# Substitutions in a minibinder against ribosome-binding factor A

The target was ribosome-binding factor A from Chloroflexota.

Target sequence: MRRMESINGVLQKEVSDVLLFDLNDPRLAKLITVTRVQTSNDLKYAKIYVSILDDSSAKDTVEEIMAVLNGASGFISKKIKGKIKFKTVPHLAFSLDNSINDGMKILDILEQVSYPISGEK

Starting binder sequence: SEEELEDARLLLRYIAEKGARKFRRGEISRARAERVVRHLRNMGRIDGVRETGREMARELERVLAQ

This is the structural model for those sequences.
């Protein structure tokens, strides 16, 4: 069984697609990455873990982005409802992924933004 | 598991190919396509998929340079 056809994999794909290509809210213009999905065993609820790469380090900005994501959960569910094979879409709740050290996230953001394509490959 | 890593690599390829297709068709701006590039690099920080994420980001960057 391919992992991409599991509910966690499908949700990661379809939520990522909506966030990357279908949302135009300027508060969500920052880089938001779906890092993993955890769906309840009864398929009624799914926790969508995200990382915010282009964070200005302002705590209030991160909290605003998370509030906008959670406020948009119904809209996101509607956008993916016709794209998945499951009869229902779990209720989506967004949580910040704390598995990466905040200091390392900041350094990674600076490296990615300022890192020129120099032919290091 | 190796199966999970392969699924993650397929996701990265799907995103990169869709970004390239939409950019070529004029359906997304250069700024949005560049954000997709950064997304692919960020996903590549996940253990086991870093090389794929960087490769997919470079492929999309080549499309943006055309």

All structures and binding effects described here were predicted, and none was measured.

## Trial 1: Val37Ala

Val37, in the binder's second helix, made no persistent contact with the target. Replacing it with alanine gave a large predicted gain, and the variant became the baseline. Ala37 made no persistent contact either, but binder Tyr14, Ile15 and Ile46 gained packing against target Asp17, Phe21 and Thr33, respectively. The smaller side chain may have let the helices settle into a better fit.

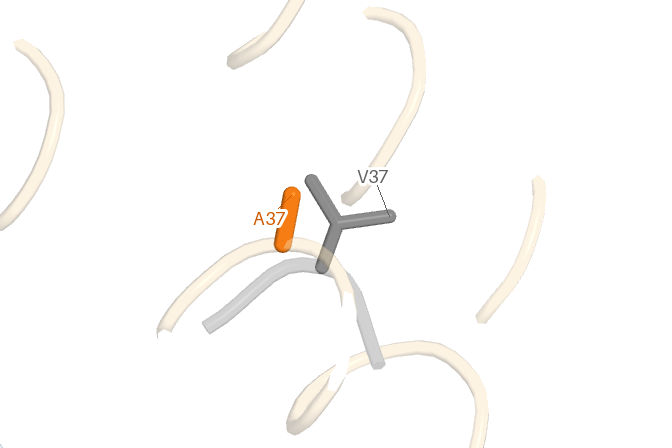
Val37Ala, with the old side chain gray and the new one orange; target residues, blue in other close-ups, are too distant to appear. Each close-up shows one of several predicted models, with close polar atoms joined by dashes; a bond that most other predictions lack is treated as absent in the text.

## Trial 2: Asn42Gln

Asn42, in helix 2, hydrogen-bonded to target Thr33. Lengthening it to glutamine left predicted binding essentially unchanged, so the baseline stood. Gln42 lay against target Leu53 instead, perhaps trading one modest interaction for another.

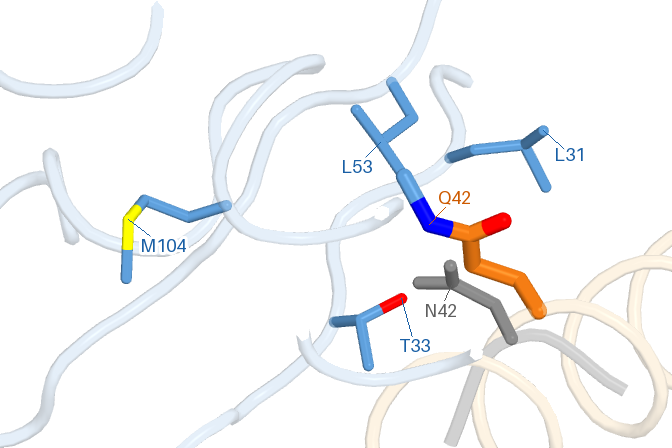
Asn42Gln beside target Leu31, Thr33 and Leu53.

## Trial 3: His39Tyr and Ile46Ala

Both substitutions lay in helix 2, where His39 touched target Leu20 and Leu31, and Ile46 touched target Thr33, Thr35 and Ile100. Computed binding fell sharply, and the pair was discarded. Tyr39 kept the histidine's partners, but Ala46 made no lasting contact, and binder Asn42 lost its hydrogen bond. Lost isoleucine packing was a plausible cause, although the bulkier tyrosine could have contributed.

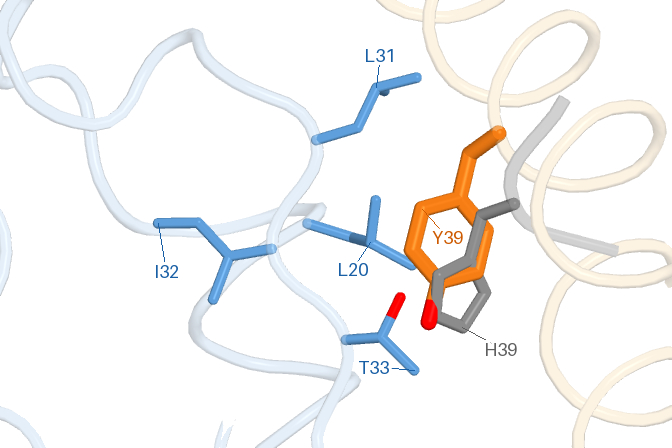
His39Tyr with target Leu20, Leu31, Ile32 and Thr33.

## Trial 4: Arg32Gly

Arg32, in helix 2, hydrogen-bonded to target Asn24 and to the backbone of target Leu20 and Leu23. Glycine caused a large predicted loss and was rejected. The variant could not be placed reliably on the target. Arginine's guanidinium group can donate hydrogen bonds to several acceptors at once, so it probably served as an anchor.

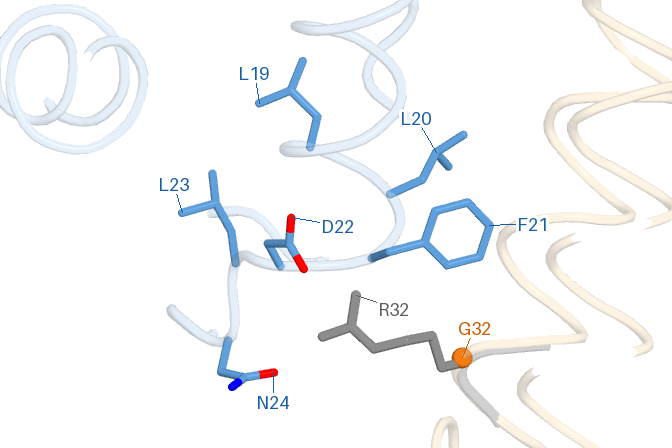
Arg32Gly, overlaid on the earlier pose, with target Leu20, Leu23 and Asn24.

## Trial 5: Asp7Glu, Arg25Lys and Asp47Phe

In helix 1, Asp7 formed a salt bridge with target Arg2 and touched target Met4. Neither Arg25 in that helix nor Asp47 in helix 2 had a consistent target partner. Together the substitutions improved predicted binding, and all three entered the baseline.

Phe47 packed against target Thr33 and Thr35, while Glu7 and Lys25 made no stable contact. Binder Asn42 and Met43 lost their contacts with target Thr33. An aromatic ring covering the threonines' methyl groups may have outweighed the losses, but its effect was not isolated.

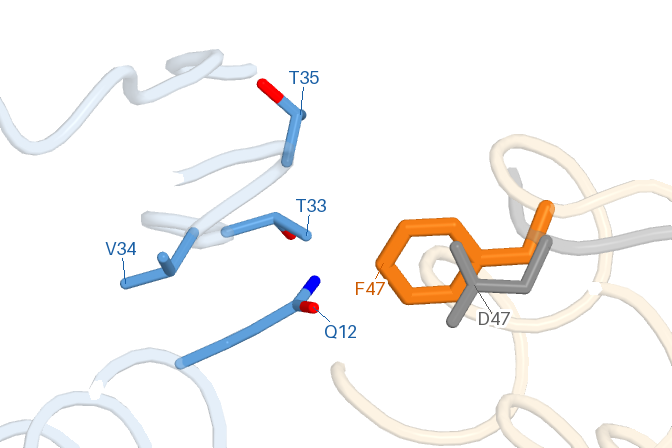
Asp47Phe with target Gln12, Thr33, Val34 and Thr35.

## Trial 6: Lys18Ala and Arg32Leu

Lys18, in helix 1, packed against target Asp17 and Phe21 and formed a salt bridge with the aspartate, despite the nearby positive charge of target Lys83. Arg32 held its hydrogen bonds to target Leu20, Leu23 and Asn24. With alanine and leucine in their places, predicted binding was greatly reduced, and the baseline was retained. No dependable binding arrangement emerged, plausibly because two polar anchors disappeared together.

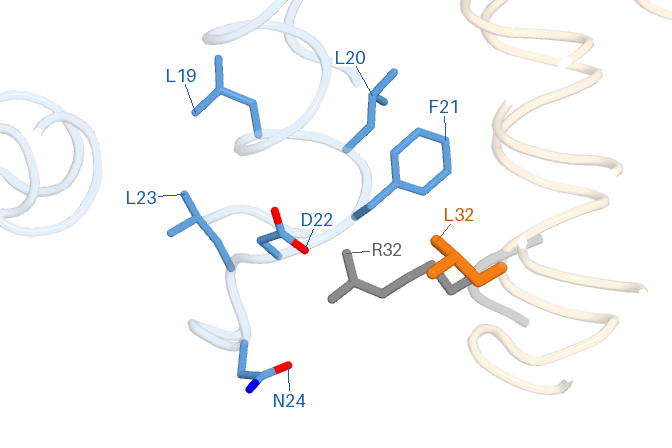
Arg32Leu alongside target residues Leu19 to Asn24.

## Trial 7: Lys18Phe

Here Lys18 alone, the partner of target Asp17 and Phe21, became phenylalanine. The predicted loss was large, and lysine stayed. The binder's position became uncertain, suggesting that an aromatic ring could not stand in for the salt bridge.

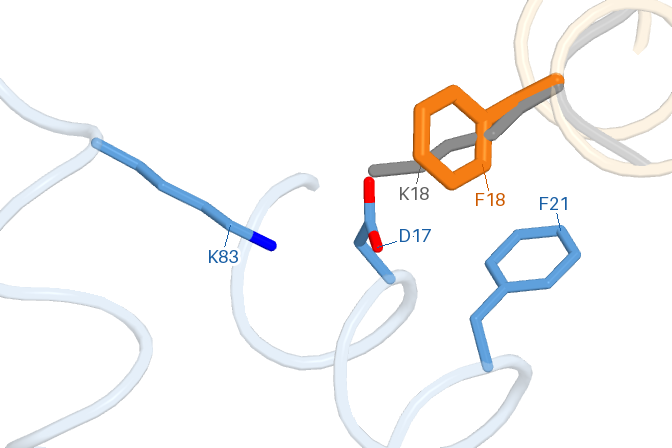
Lys18Phe, overlaid on the earlier pose, with target Asp17, Phe21 and Lys83.

## Trial 8: Arg50Pro

Arg50, in helix 3, had no regular contact with the target. Proline left computed binding about level and was not adopted. It gained no contact. Although proline often disrupts helices, this position apparently tolerated it.

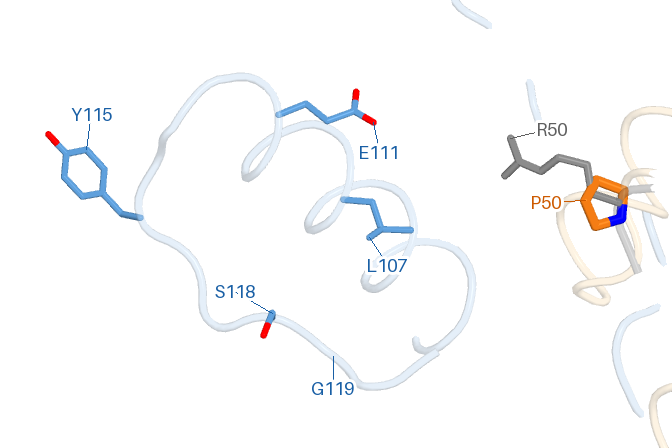
Arg50Pro with target Leu107, Glu111 and Tyr115.

## Trial 9: Arg38Lys

Arg38, in helix 2, only grazed target Leu31. Predicted binding was unchanged with lysine, and arginine remained. Lys38 brushed the same residue, consistent with a conservative exchange at the edge of the interface.

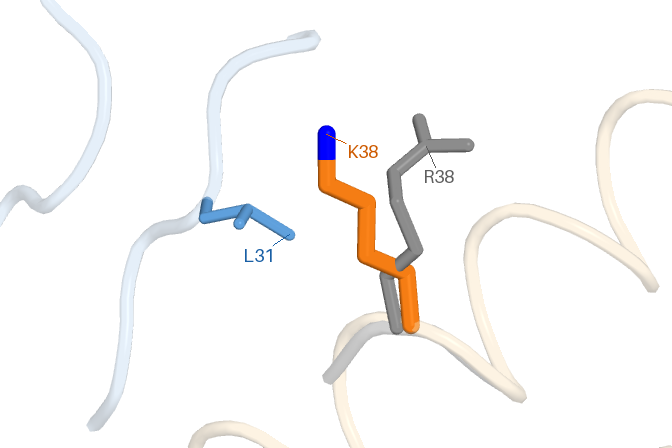
Arg38Lys near target Leu31.

## Trial 10: Tyr14Trp and Glu51His

Tyr14, in helix 1, rested against target Lys13 and Asp17 and hydrogen-bonded to the latter. Glu51, in helix 3, had no steady partner on the target. The pair of substitutions was expected to hurt binding and was dropped. Trp14 preserved the packing without the hydrogen bond, and His51 added no contact. Loss of the tyrosine hydroxyl was the likelier explanation, though the two effects were not separated.

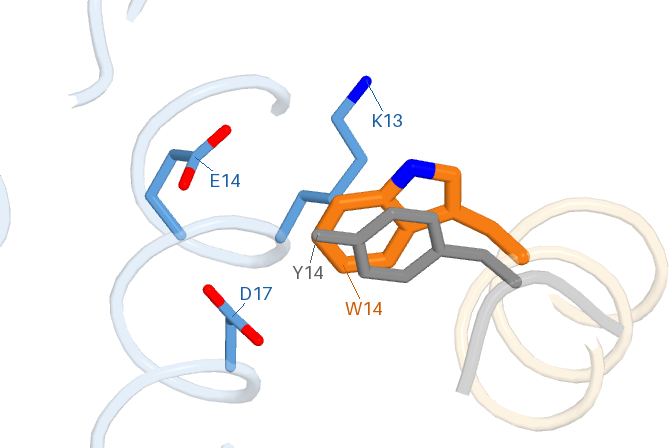
Tyr14Trp with target Lys13, Glu14 and Asp17.

## Trial 11: His39Ser and Glu59Arg

His39 now lay against target Leu20, Leu31 and Ile32, whereas Glu59, in helix 3, made no sustained contact. Computed binding went up, and both substitutions joined the baseline.

Ser39 only skimmed the two leucines, and Arg59 stayed out of the interface. Binder Arg38 took over from Asn42 in packing against target Leu31, and binder Met43 regained target Thr33. A small residue at 39 may have let its neighbours approach, which would also fit the predicted loss in the variant containing Tyr39. An indirect contribution from Arg59 remained possible.

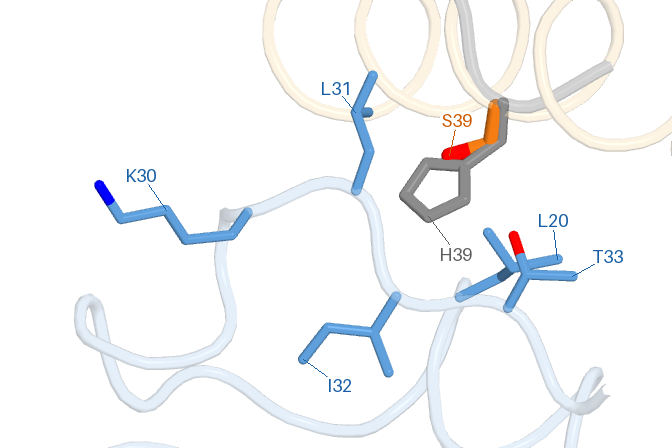
His39Ser with target Leu20, Leu31, Ile32 and Thr33.

## Trial 12: Arg35Lys

Arg35, in helix 2, touched Ala29 in a target loop. Lysine made no appreciable difference to predicted binding and was not kept. It hydrogen-bonded to the backbone of target Leu28 and Ala29 and packed against target Ala29 and Leu31. Meanwhile, binder Arg32 lost its packing with target Phe21, which may have offset these additions.

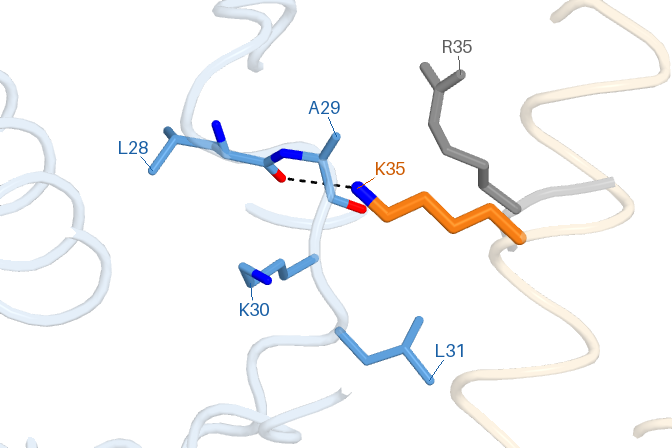
Arg35Lys beside target residues Leu28 to Leu31.

## Trial 13: Arg32Leu

Arg32 lay against target Phe21 while hydrogen-bonding to target Leu20, Leu23 and Asn24. Leucine, now introduced alone, sharply reduced predicted binding and was rejected. As with glycine, no well-defined complex resulted. Hydrophobic bulk apparently could not replace arginine's reach and hydrogen bonds.

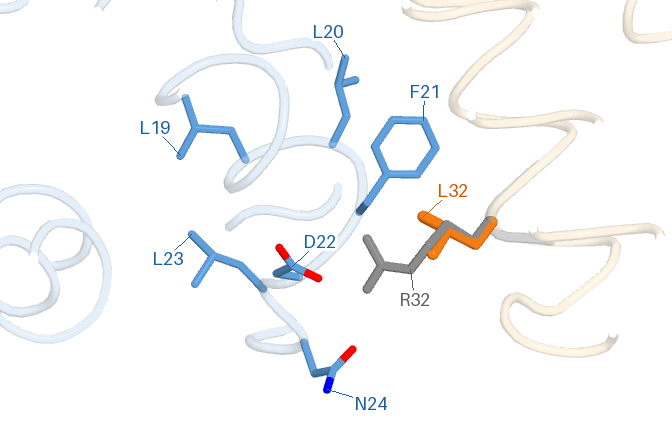
Arg32Leu, overlaid on the earlier pose, with target Leu20, Phe21, Leu23 and Asn24.

## Trial 14: Lys18Tyr and Arg38Ala

Lys18 contacted target Asp17 and Phe21, and Arg38 leaned on target Leu31. The double substitution brought a large predicted loss, leaving the baseline in place. Its contacts could not be assigned with confidence. The earlier phenylalanine result pointed to the missing salt bridge, although shortening Arg38 may have added to the cost.

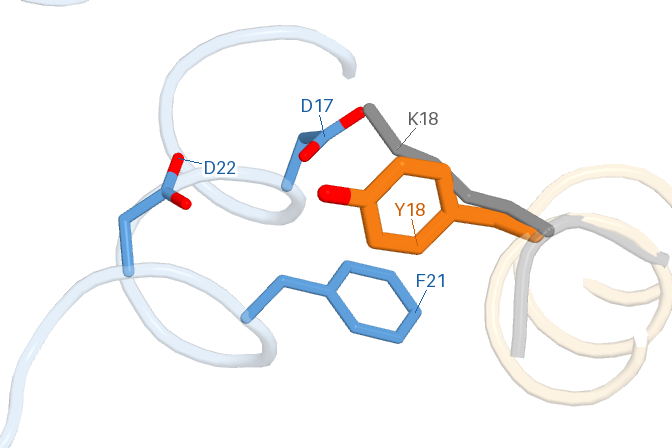
Lys18Tyr, overlaid on the earlier pose, with target Asp17, Phe21 and Asp22.

## Trial 15: Lys18Leu

Leucine next replaced Lys18, which both packed against the target and paired with its Asp17. Computed binding dropped steeply, and the variant was set aside. The binder shifted, with Leu18 still touching target Asp17 and Phe21. Because packing survived while the salt bridge did not, this trial strengthened the inference that the charge mattered.

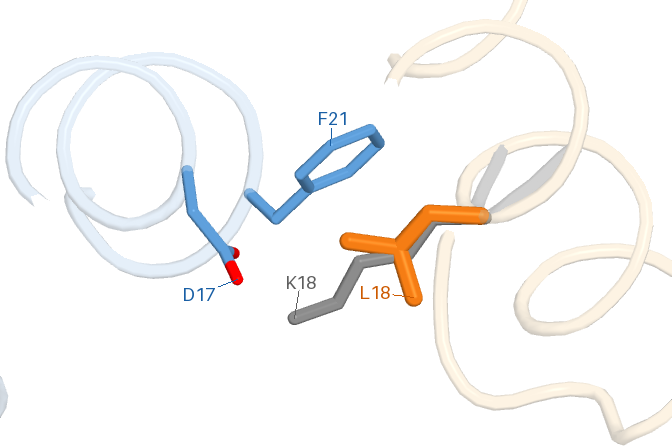
Lys18Leu with target Asp17 and Phe21, the old binder overlaid on the new pose.

## Trial 16: Ile15Asn and Asn42Ile

Ile15, in helix 1, packed against target Leu20 and Phe21, while Asn42 made only glancing contact with target Leu31 and Leu53. These substitutions were expected to hurt greatly, and neither was retained. The binding geometry was unresolved. A polar amide facing two hydrophobic residues was the probable cause, since position 42 had tolerated glutamine, but Ile42 could not be excluded.

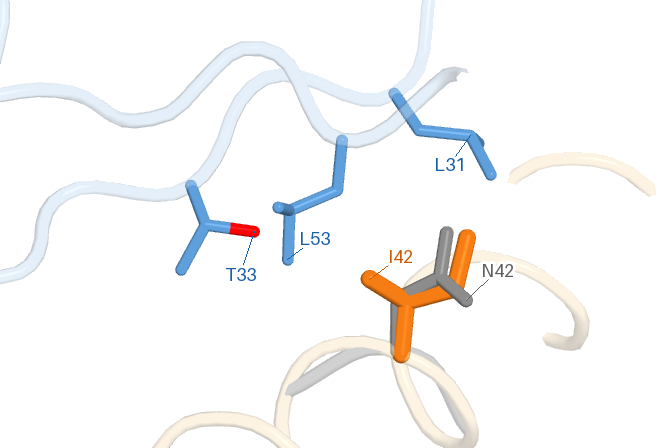
Asn42Ile, overlaid on the earlier pose, with target Leu31, Thr33 and Leu53.

## Trial 17: Tyr14Lys, Arg32Tyr and Val36Lys

Tyr14 hydrogen-bonded to target Asp17, Arg32 to target Leu20, Leu23 and Asn24, and Val36, in helix 2, touched target Phe21. Replacing all three greatly reduced predicted binding, so the baseline stood. No reliable placement was found. Losing Arg32 might have sufficed, but the variant also removed the tyrosine and put a charge at a hydrophobic contact.

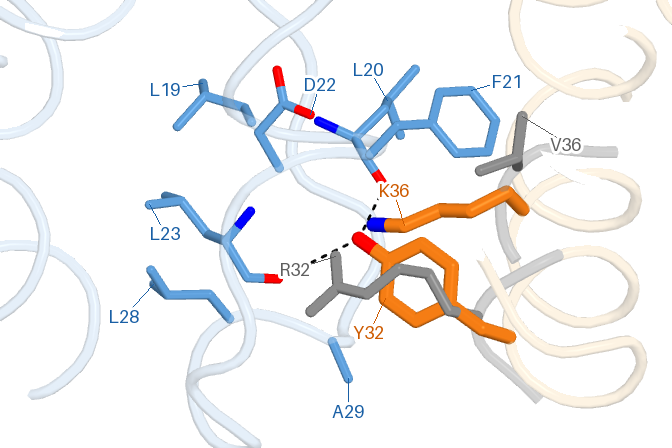
Arg32Tyr and Val36Lys with target Leu20, Phe21, Leu23 and Ala29.

## Trial 18: Glu7Asp and Asn42Val

Glu7 lacked a consistent target partner, and Asn42 lightly touched target Leu31 and Leu53. Predicted binding was about the same after both substitutions, and neither was carried forward. Asp7 touched target Met4, Val42 packed against target Leu53, and binder Val36 reached target Leu20. The added contacts did not explain the lack of change.

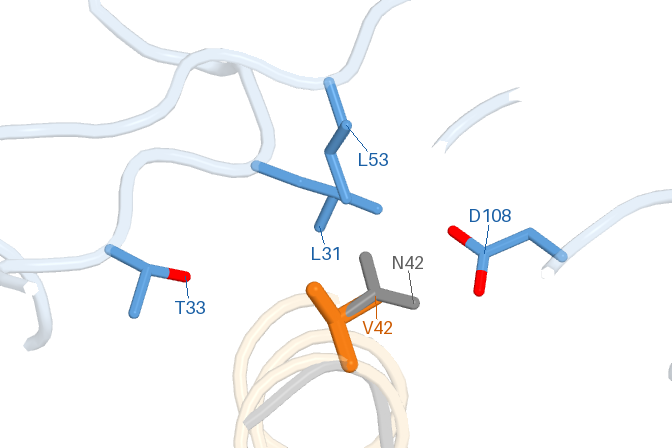
Asn42Val with target Leu31, Thr33 and Leu53, the old binder overlaid on the new pose.

## Trial 19: Gly19Tyr

Gly19, in helix 1, lay just within reach of target Phe21. Tyrosine produced a large predicted loss, and glycine was kept. The variant had no clear position on the target. Glycine probably left room for the target's ring that a bulky side chain would fill.

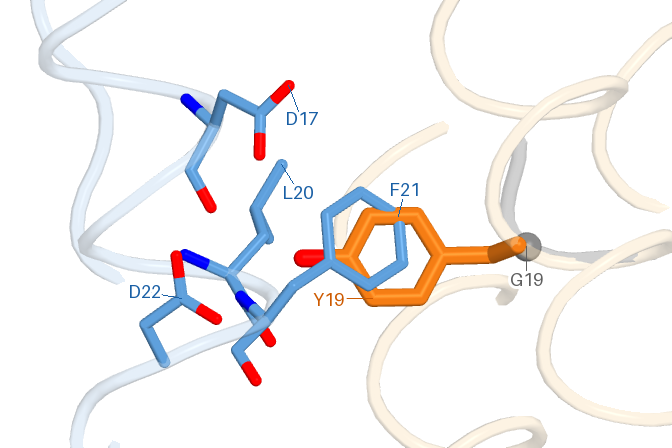
Gly19Tyr, overlaid on the earlier pose, with target Asp17, Leu20, Phe21 and Asp22.

## The final design

The best design came from trial 11 and carried Asp7Glu, Arg25Lys, Val37Ala, His39Ser, Asp47Phe and Glu59Arg. Its predicted binding was greatly improved over the start, and its interface was modelled with confidence.

Final binder sequence: SEEELEEARLLLRYIAEKGARKFRKGEISRARAERVARSLRNMGRIFGVRETGREMARRLERVLAQ

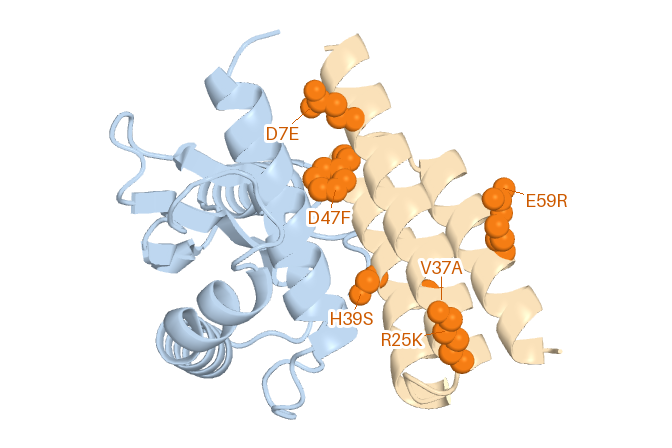
The final complex, with the target pale blue, the binder pale orange and side chains that differ from the start as orange spheres.

## What the target wants from a binder

The predictions favored a hydrophobic surround for target Leu20 and Phe21, supplied by binder Ile15, Ile28 and Val36, with Gly19 apparently leaving space. Beside it they favored specific polar groups: Arg32 for the target backbone and Asn24, and both the charge of Lys18 and, less certainly, the hydroxyl of Tyr14 for target Asp17.

Along the target strand bearing Thr33 and Thr35, the preferred designs had large nonpolar residues at binder positions 46 and 47. They also had small residues at 37 and 39, although among these four positions only 37 was tested alone. Binder positions 7, 35, 38, 42 and 50 accepted some substitutions without predicted benefit.

The predictions argued against replacing binder Arg32 or Lys18 with uncharged residues, adding bulk at Gly19 and, on the weaker evidence of combined substitutions, putting polar or charged side chains at positions 15 and 36.